The target is the UPF0102 protein HHL09_03200 from Verrucomicrobiales, or possibly one domain of it: MTAEGAGIGSAAIGVLGEKIARAWLTANGAKVIYRNFKGPMGGEVDIVAREGKLLLFTEVKTRRAGGLGRPLDAVGREKERLIERGANAWLRLLGTREIPWRFDVIEVILTHGEKPVVRRVENAF

The site spans a helix, several strands and nearby loops, mixing hydrophobic side chains with positively charged ones.

Our first reference, the design to beat, is a 67-residue helical minibinder: QRTEEELIRIFARLRAIAREMGISILKGIEIIEAIFSEFGVEELSSMSYEEFKRFVLERARRYLRRQ

This is the structural model for those sequences.
Amino acid sequence: MTAEGAGIGSAAIGVLGEKIARAWLTANGAKVIYRNFKGPMGGEVDIVAREGKLLLFTEVKTRRAGGLGRPLDAVGREKERLIERGANAWLRLLGTREIPWRFDVIEVILTHGEKPVVRRVENAF
Amino acid sequence: QRTEEELIRIFARLRAIAREMGISILKGIEIIEAIFSEFGVEELSSMSYEEFKRFVLERARRYLRRQ
Repeated sequence: MTAEGAGIGSAAIGVLGEKIARAWLTANGAKVIYRNFKGPMGGEVDIVAREGKLLLFTEVKTRRAGGLGRPLDAVGREKERLIERGANAWLRLLGTREIPWRFDVIEVILTHGEKPVVRRVENAF
Repeated sequence: QRTEEELIRIFARLRAIAREMGISILKGIEIIEAIFSEFGVEELSSMSYEEFKRFVLERARRYLRRQ
């Protein structure tokens, strides 16, 4: 067991945010199929879920409120390409692209002493 | 890398079973969800084909009865 204050960084916050997002999805009627999918050439999908027969390729964005920096809008397109690459790899595993699917973003905002705020943006790109 | 190879093997088995049963992989998506909710990739990959097929077919029975 390692006790260090510096051990809680952006990676740990990301893991927590992803757990919160998966719980939120389940509470809102989605079924989580797979998490942290890694495809070729850096393709990635944080959560593969479904609502009925609709596949949800979901990116989770986690941040702390009250002191966090501003969003980096220009970085979003490069991330979108990685997510698209990951989704294509998932569809290749399935062996078909004739299933409805979309890209969603779940924003998780962590505020000390308060419940997380969770918002979903459907068809985010 | 190793996880990707394991996933390819798992999905290849799933597609083969779906073909044998005469169902599309699209109807198998709920079966995929159920299996991954119960087992990790390494566990699924280490099963014998017979063991894997048994679990898949048991999950599929519910969906086939619903037609």

Every structure and outcome here is computed, and none has been confirmed by experiment.

Problem: In helices 1 and 2, binder L7 touches target Y34 and F37, and binder F36 touches the same tyrosine. Should we expect L7→V with F36→Y to change binding?

Solution: Yes, much for the worse in the prediction, which finds no reliable binding position. Valine may be too short to reach the rings, though either mutation could be responsible.

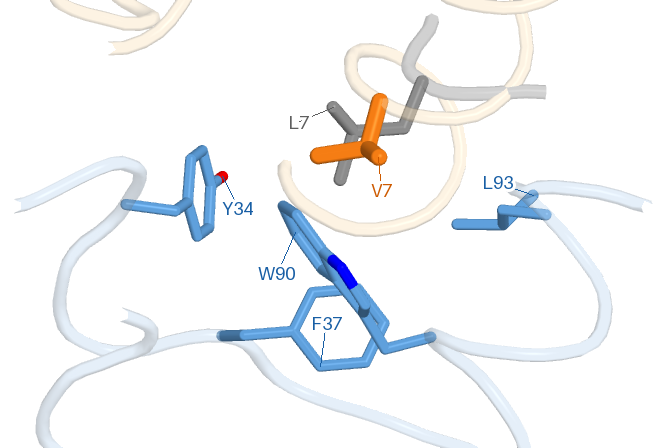
L7→V near target Y34, F37, W90 and L93, with the old side chain gray, the new one orange and target residues blue. These views use one predicted model apiece and draw its polar contacts as dashes; a bond that most other predictions lack is treated as absent in the text.

Problem: Binder V41, in helix 3, joins F36 against target Y34. Does F36→Y with V41→F enhance binding?

Solution: No, predicted binding falls, and the docking is uncertain. An added hydroxyl and another ring may crowd the target tyrosine.

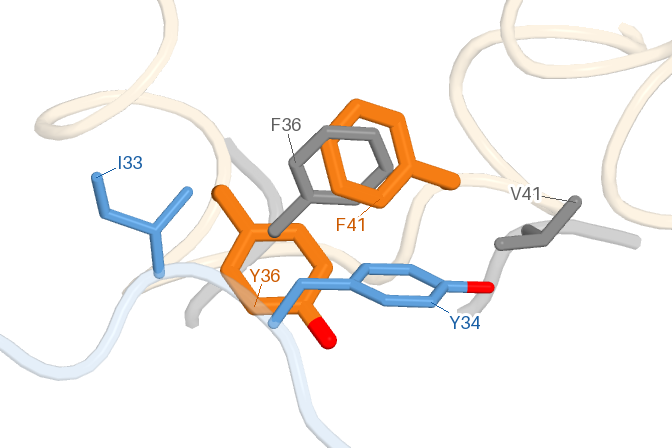
F36→Y and V41→F beside target I33 and Y34.

Problem: In helix 1, binder F11 nestles against target W90, L93 and L94, while binder R15 hydrogen-bonds to the L93 backbone. Are F11→A and R15→F likely to reinforce the interaction?

Solution: No, it is predicted to be badly undermined, with no dependable placement. Losing both a packing ring and a hydrogen-bond donor is a plausible cause.

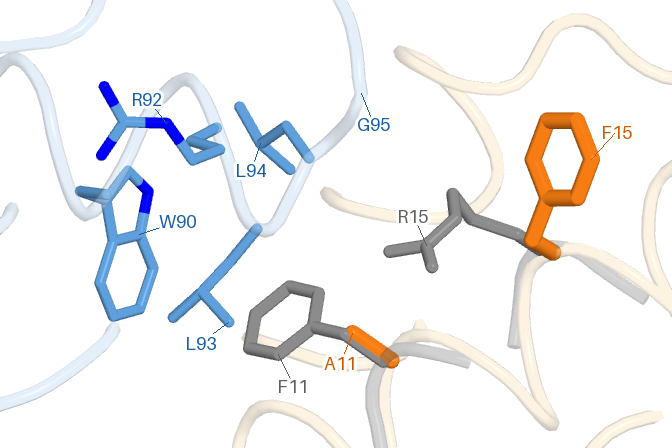
F11→A and R15→F near target W90, L93 and L94.

Problem: Binder I25, in helix 2, rests on target L94 and T96, while binder M47, in a loop, has no consistent partner. Will I25→D with M47→I leave binding intact?

Solution: No, modelled binding worsens, and the contacts are unresolved. Aspartate may pay a price for shedding water beside a leucine.

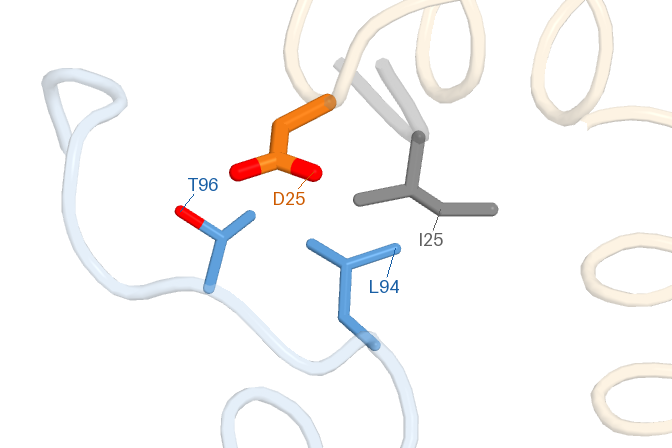
I25→D beside target L94 and T96.

Problem: Binder R15 bonds to the backbone of target L93, and binder L26, in helix 2, meets target I99. Does R15→P with L26→I improve binding?

Solution: No, predicted binding drops steeply, without a convincing complex. Proline cannot donate that hydrogen bond and may distort helix 1, although this step does not isolate it.

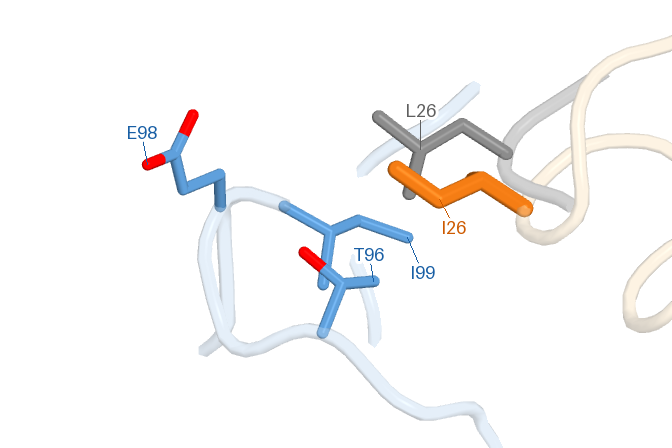
L26→I near target T96, E98 and I99.

Problem: In helix 2, binder I25 contacts target L94 and T96, and binder E30 grazes target R50. Might I25→Y with E30→R strengthen the interaction?

Solution: No, it is expected to weaken, and the arrangement is unclear. Tyrosine may be too bulky, or the new arginine may repel target R50.

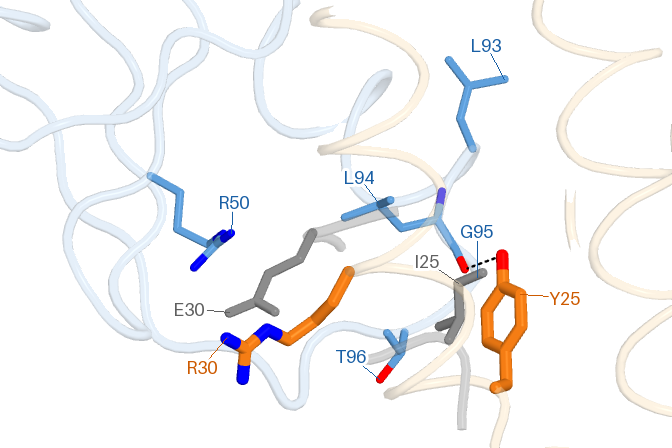
I25→Y and E30→R near target R50, L94 and T96.

Problem: Binder I8, in helix 1, leans on target L93, and binder L26 on target I99. Should we expect I8→E with L26→F to change binding?

Solution: Yes, predicted binding improves greatly, and both mutations enter the reference. Binder E8 only brushes L93, while F26 keeps I99 and adds target K53 and P100. The ring's broader surface probably suits the proline and the lysine's hydrocarbon stem, but glutamate may contribute too.

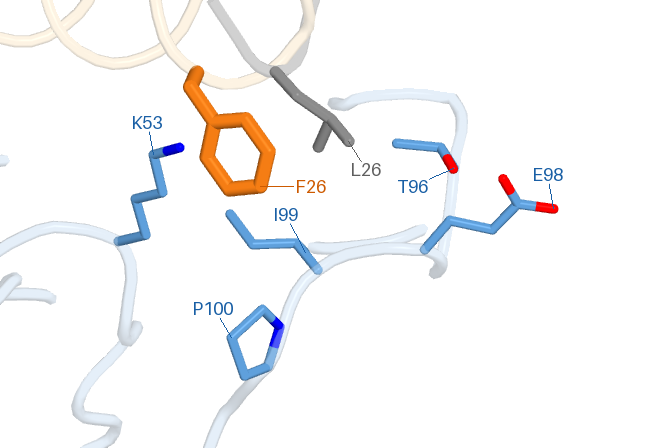
L26→F beside target K53, I99 and P100.

Problem: Binder E4, in helix 1, skims target G39 and P40. Binder I29, in helix 2, now lightly touches target I33, R50, L55, L94 and I99. Does E4→D with I29→L enhance binding?

Solution: No, computed binding declines. Binder D4 just reaches target K38, while binder L29 settles against target R50, L55, L94 and I99. That closer packing leaves the loss unexplained.

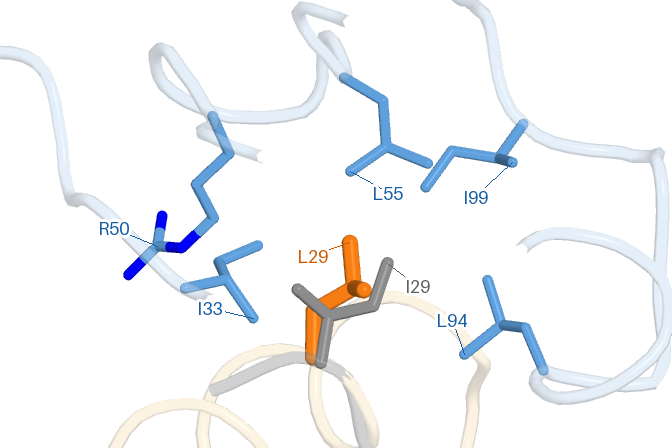
I29→L among target I33, R50, L55, L94 and I99.

Problem: Binder E4 grazes target G39 and P40, and binder R15 now lies against target L94 besides bonding to L93. Are E4→T and R15→I likely to reinforce the interaction?

Solution: No, the prediction is far weaker, with no settled docking. Isoleucine's side chain cannot supply the hydrogen bond, and both replacements branch near the backbone, which may make the helix less stable.

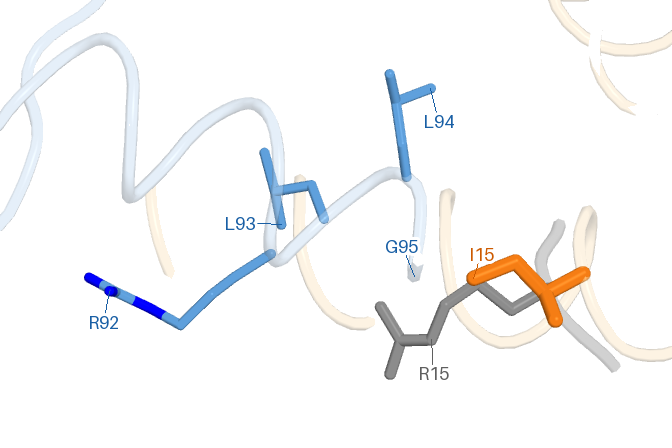
R15→I near target R92, L93, L94 and G95.

Problem: Binder E4 skims target G39 and P40, and binder L7 sits against target Y34 and F37. Will E4→R with L7→F leave binding intact?

Solution: No, modelled binding suffers heavily, and no contacts can be trusted. Phenylalanine may overfill the leucine's space, and arginine may sit poorly near target K38.

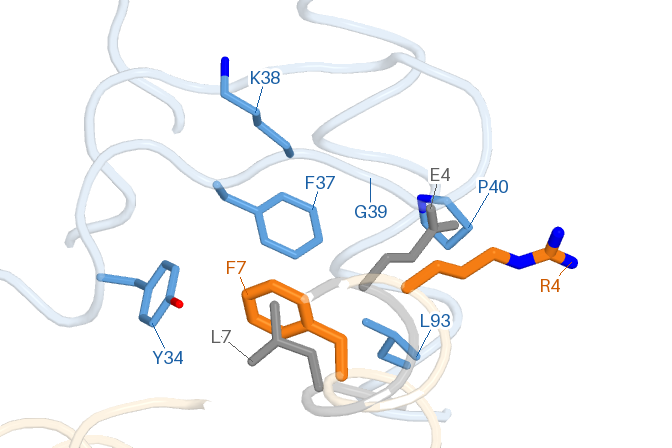
E4→R and L7→F near target Y34, F37, K38, G39 and P40.

Problem: Binder F11 fits against target W90, L93 and L94. Does F11→W alone enhance binding?

Solution: No, predicted binding falls sharply, and the binder lacks a clear position. Tryptophan is still aromatic, so the likely trouble is the size and shape of its double ring.

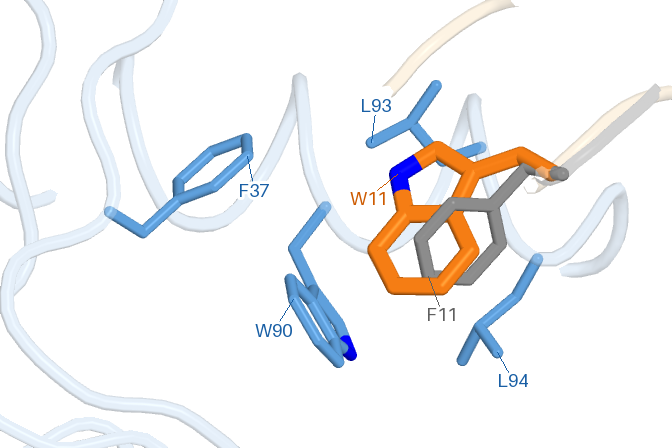
F11→W beside target F37, W90, L93 and L94.

Problem: Binder I25 covers target L94 and T96. Is I25→E likely to strengthen the interaction?

Solution: No, a large loss is predicted, with no reliable complex. Together with the aspartate and tyrosine steps, this suggests the spot suits a compact nonpolar side chain.

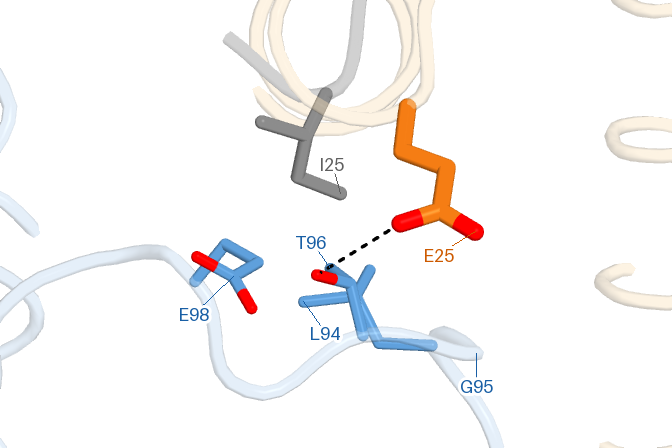
I25→E near target L94, G95, T96 and E98.

Problem: Binder E4 makes only glancing contact with target G39 and P40. Should we expect E4→F to change binding?

Solution: Yes, predicted binding improves, and the mutation joins the reference. Binder F4 lies against target F37, G39, P40, A89 and L93. The ring probably buries a nonpolar patch that glutamate could not use.

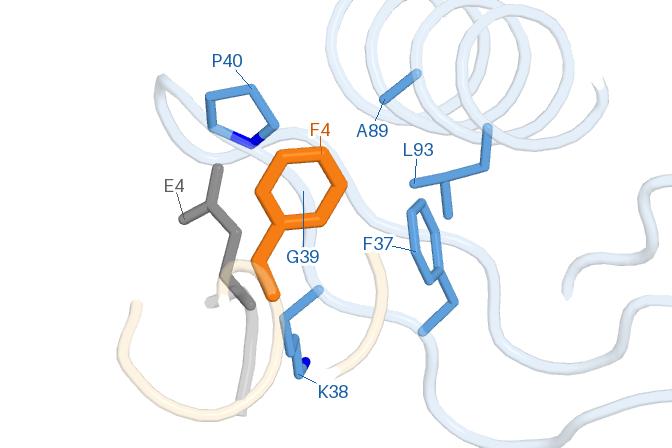
E4→F among target F37, G39, P40, A89 and L93.

Problem: Binder F11 presses on target W90, L93 and L94. Does the F11→E variant bind better?

Solution: No, computed binding is much weaker, and the placement is doubtful. Trading a ring for a charge probably sacrifices packing while making the side chain costly to bury.

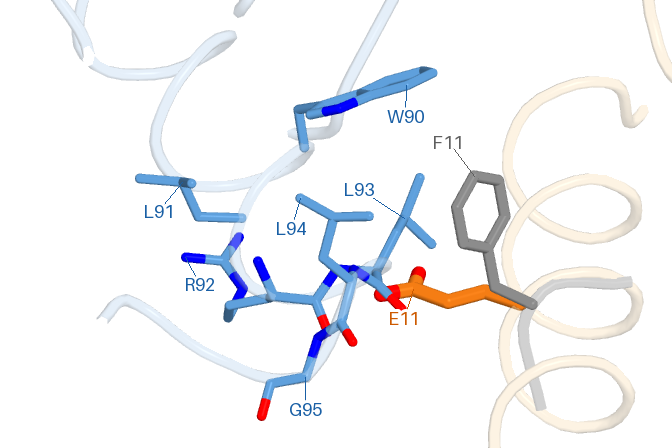
F11→E near target W90, L93 and L94.

Problem: Binder F11 contacts target W90, L93 and L94, and binder I29 now rests on target L94 and I99. Might F11→W with I29→E reinforce the interaction?

Solution: No, it is predicted to be severely undermined, with unresolved contacts. Tryptophan was already damaging alone, so this step says little about the glutamate.

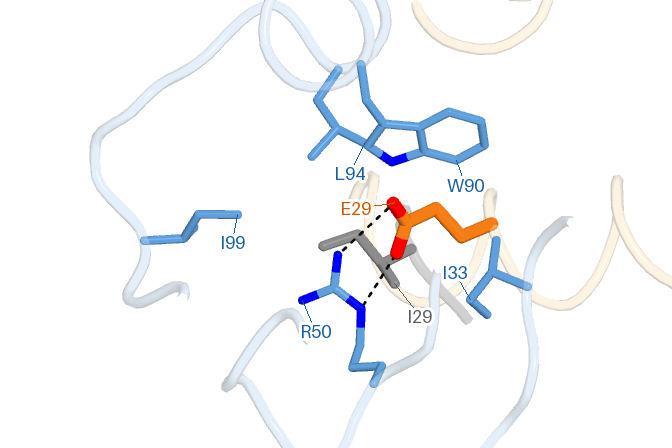
I29→E near target I33, R50, W90, L94 and I99.

Problem: Binder M21, in helix 1, and F55, in helix 4, make no lasting contact with the target. Will M21→E with F55→L leave binding as it is?

Solution: No, it changes for the better in the prediction, and both mutations pass into the reference. Neither new residue consistently meets the target, so contacts do not explain the gain.

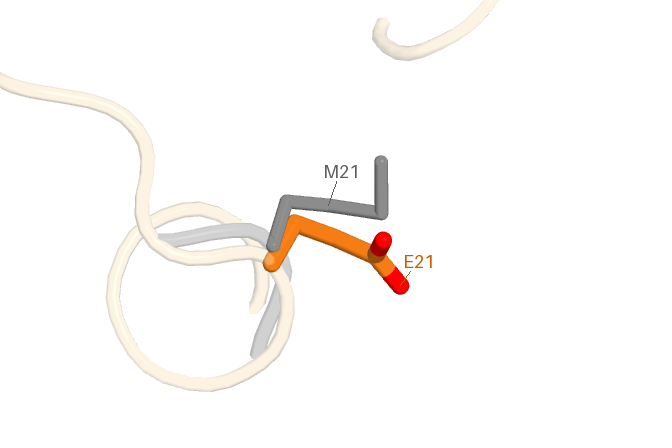
M21→E, with no target residue close enough to be drawn.

Problem: Binder R15 engages target L93 and L94. Binder E33, in helix 2, touches target K31 and forms a salt bridge with target R50. Does R15→D with E33→K enhance binding?

Solution: No, predicted binding plunges, with no credible docking. Aspartate cannot replace arginine as a hydrogen-bond donor, and lysine probably turns an attraction into repulsion.

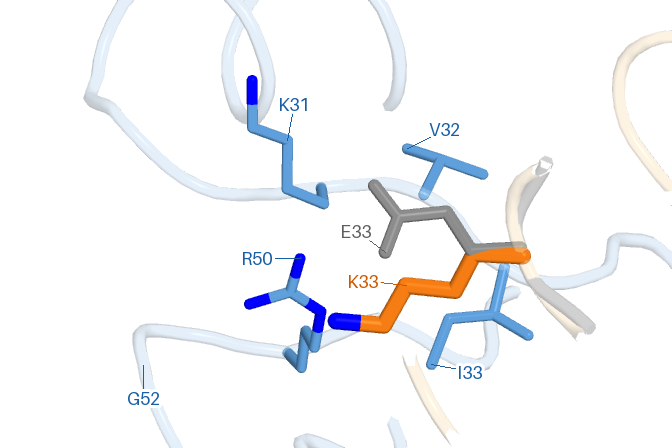
E33→K near target K31, V32, I33 and R50.

The best design overall carries E4→F, I8→E, M21→E, L26→F and F55→L. Its interface is confidently modelled, and it is predicted to bind far better than the start: QRTFEELERIFARLRAIAREEGISIFKGIEIIEAIFSEFGVEELSSMSYEEFKRLVLERARRYLRRQ

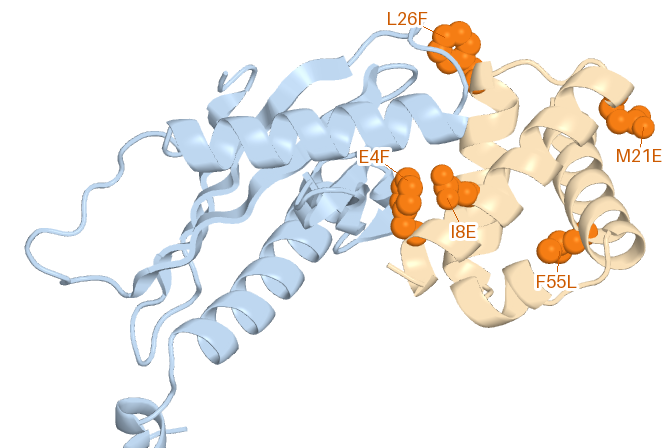
The final complex, with the target pale blue, the binder pale orange and side chains that differ from the start as orange spheres.

So what does this target want? The predictions favor a hydrophobic face with carefully sized side chains. Binder F11 sits against target W90, L93 and L94, flanked by aliphatic I25 and I29 on the binder's second helix. Binder L7, F36 and V41 gather around target Y34. Phenylalanine at binder position 4 extends this face toward target F37 and P40, and another at position 26 reaches target K53 and P100, though its benefit appears only alongside I8→E.

The favored designs also keep two polar anchors: binder R15 for the backbone of target L93, and binder E33 for target R50. Both are changed only in paired steps, so their individual worth remains an inference.

The clearest things to avoid are a negative charge at binder position 11 or 25 and a larger ring at 11. Paired steps also caution against resizing binder L7, putting tyrosine at position 36 or giving up either polar anchor.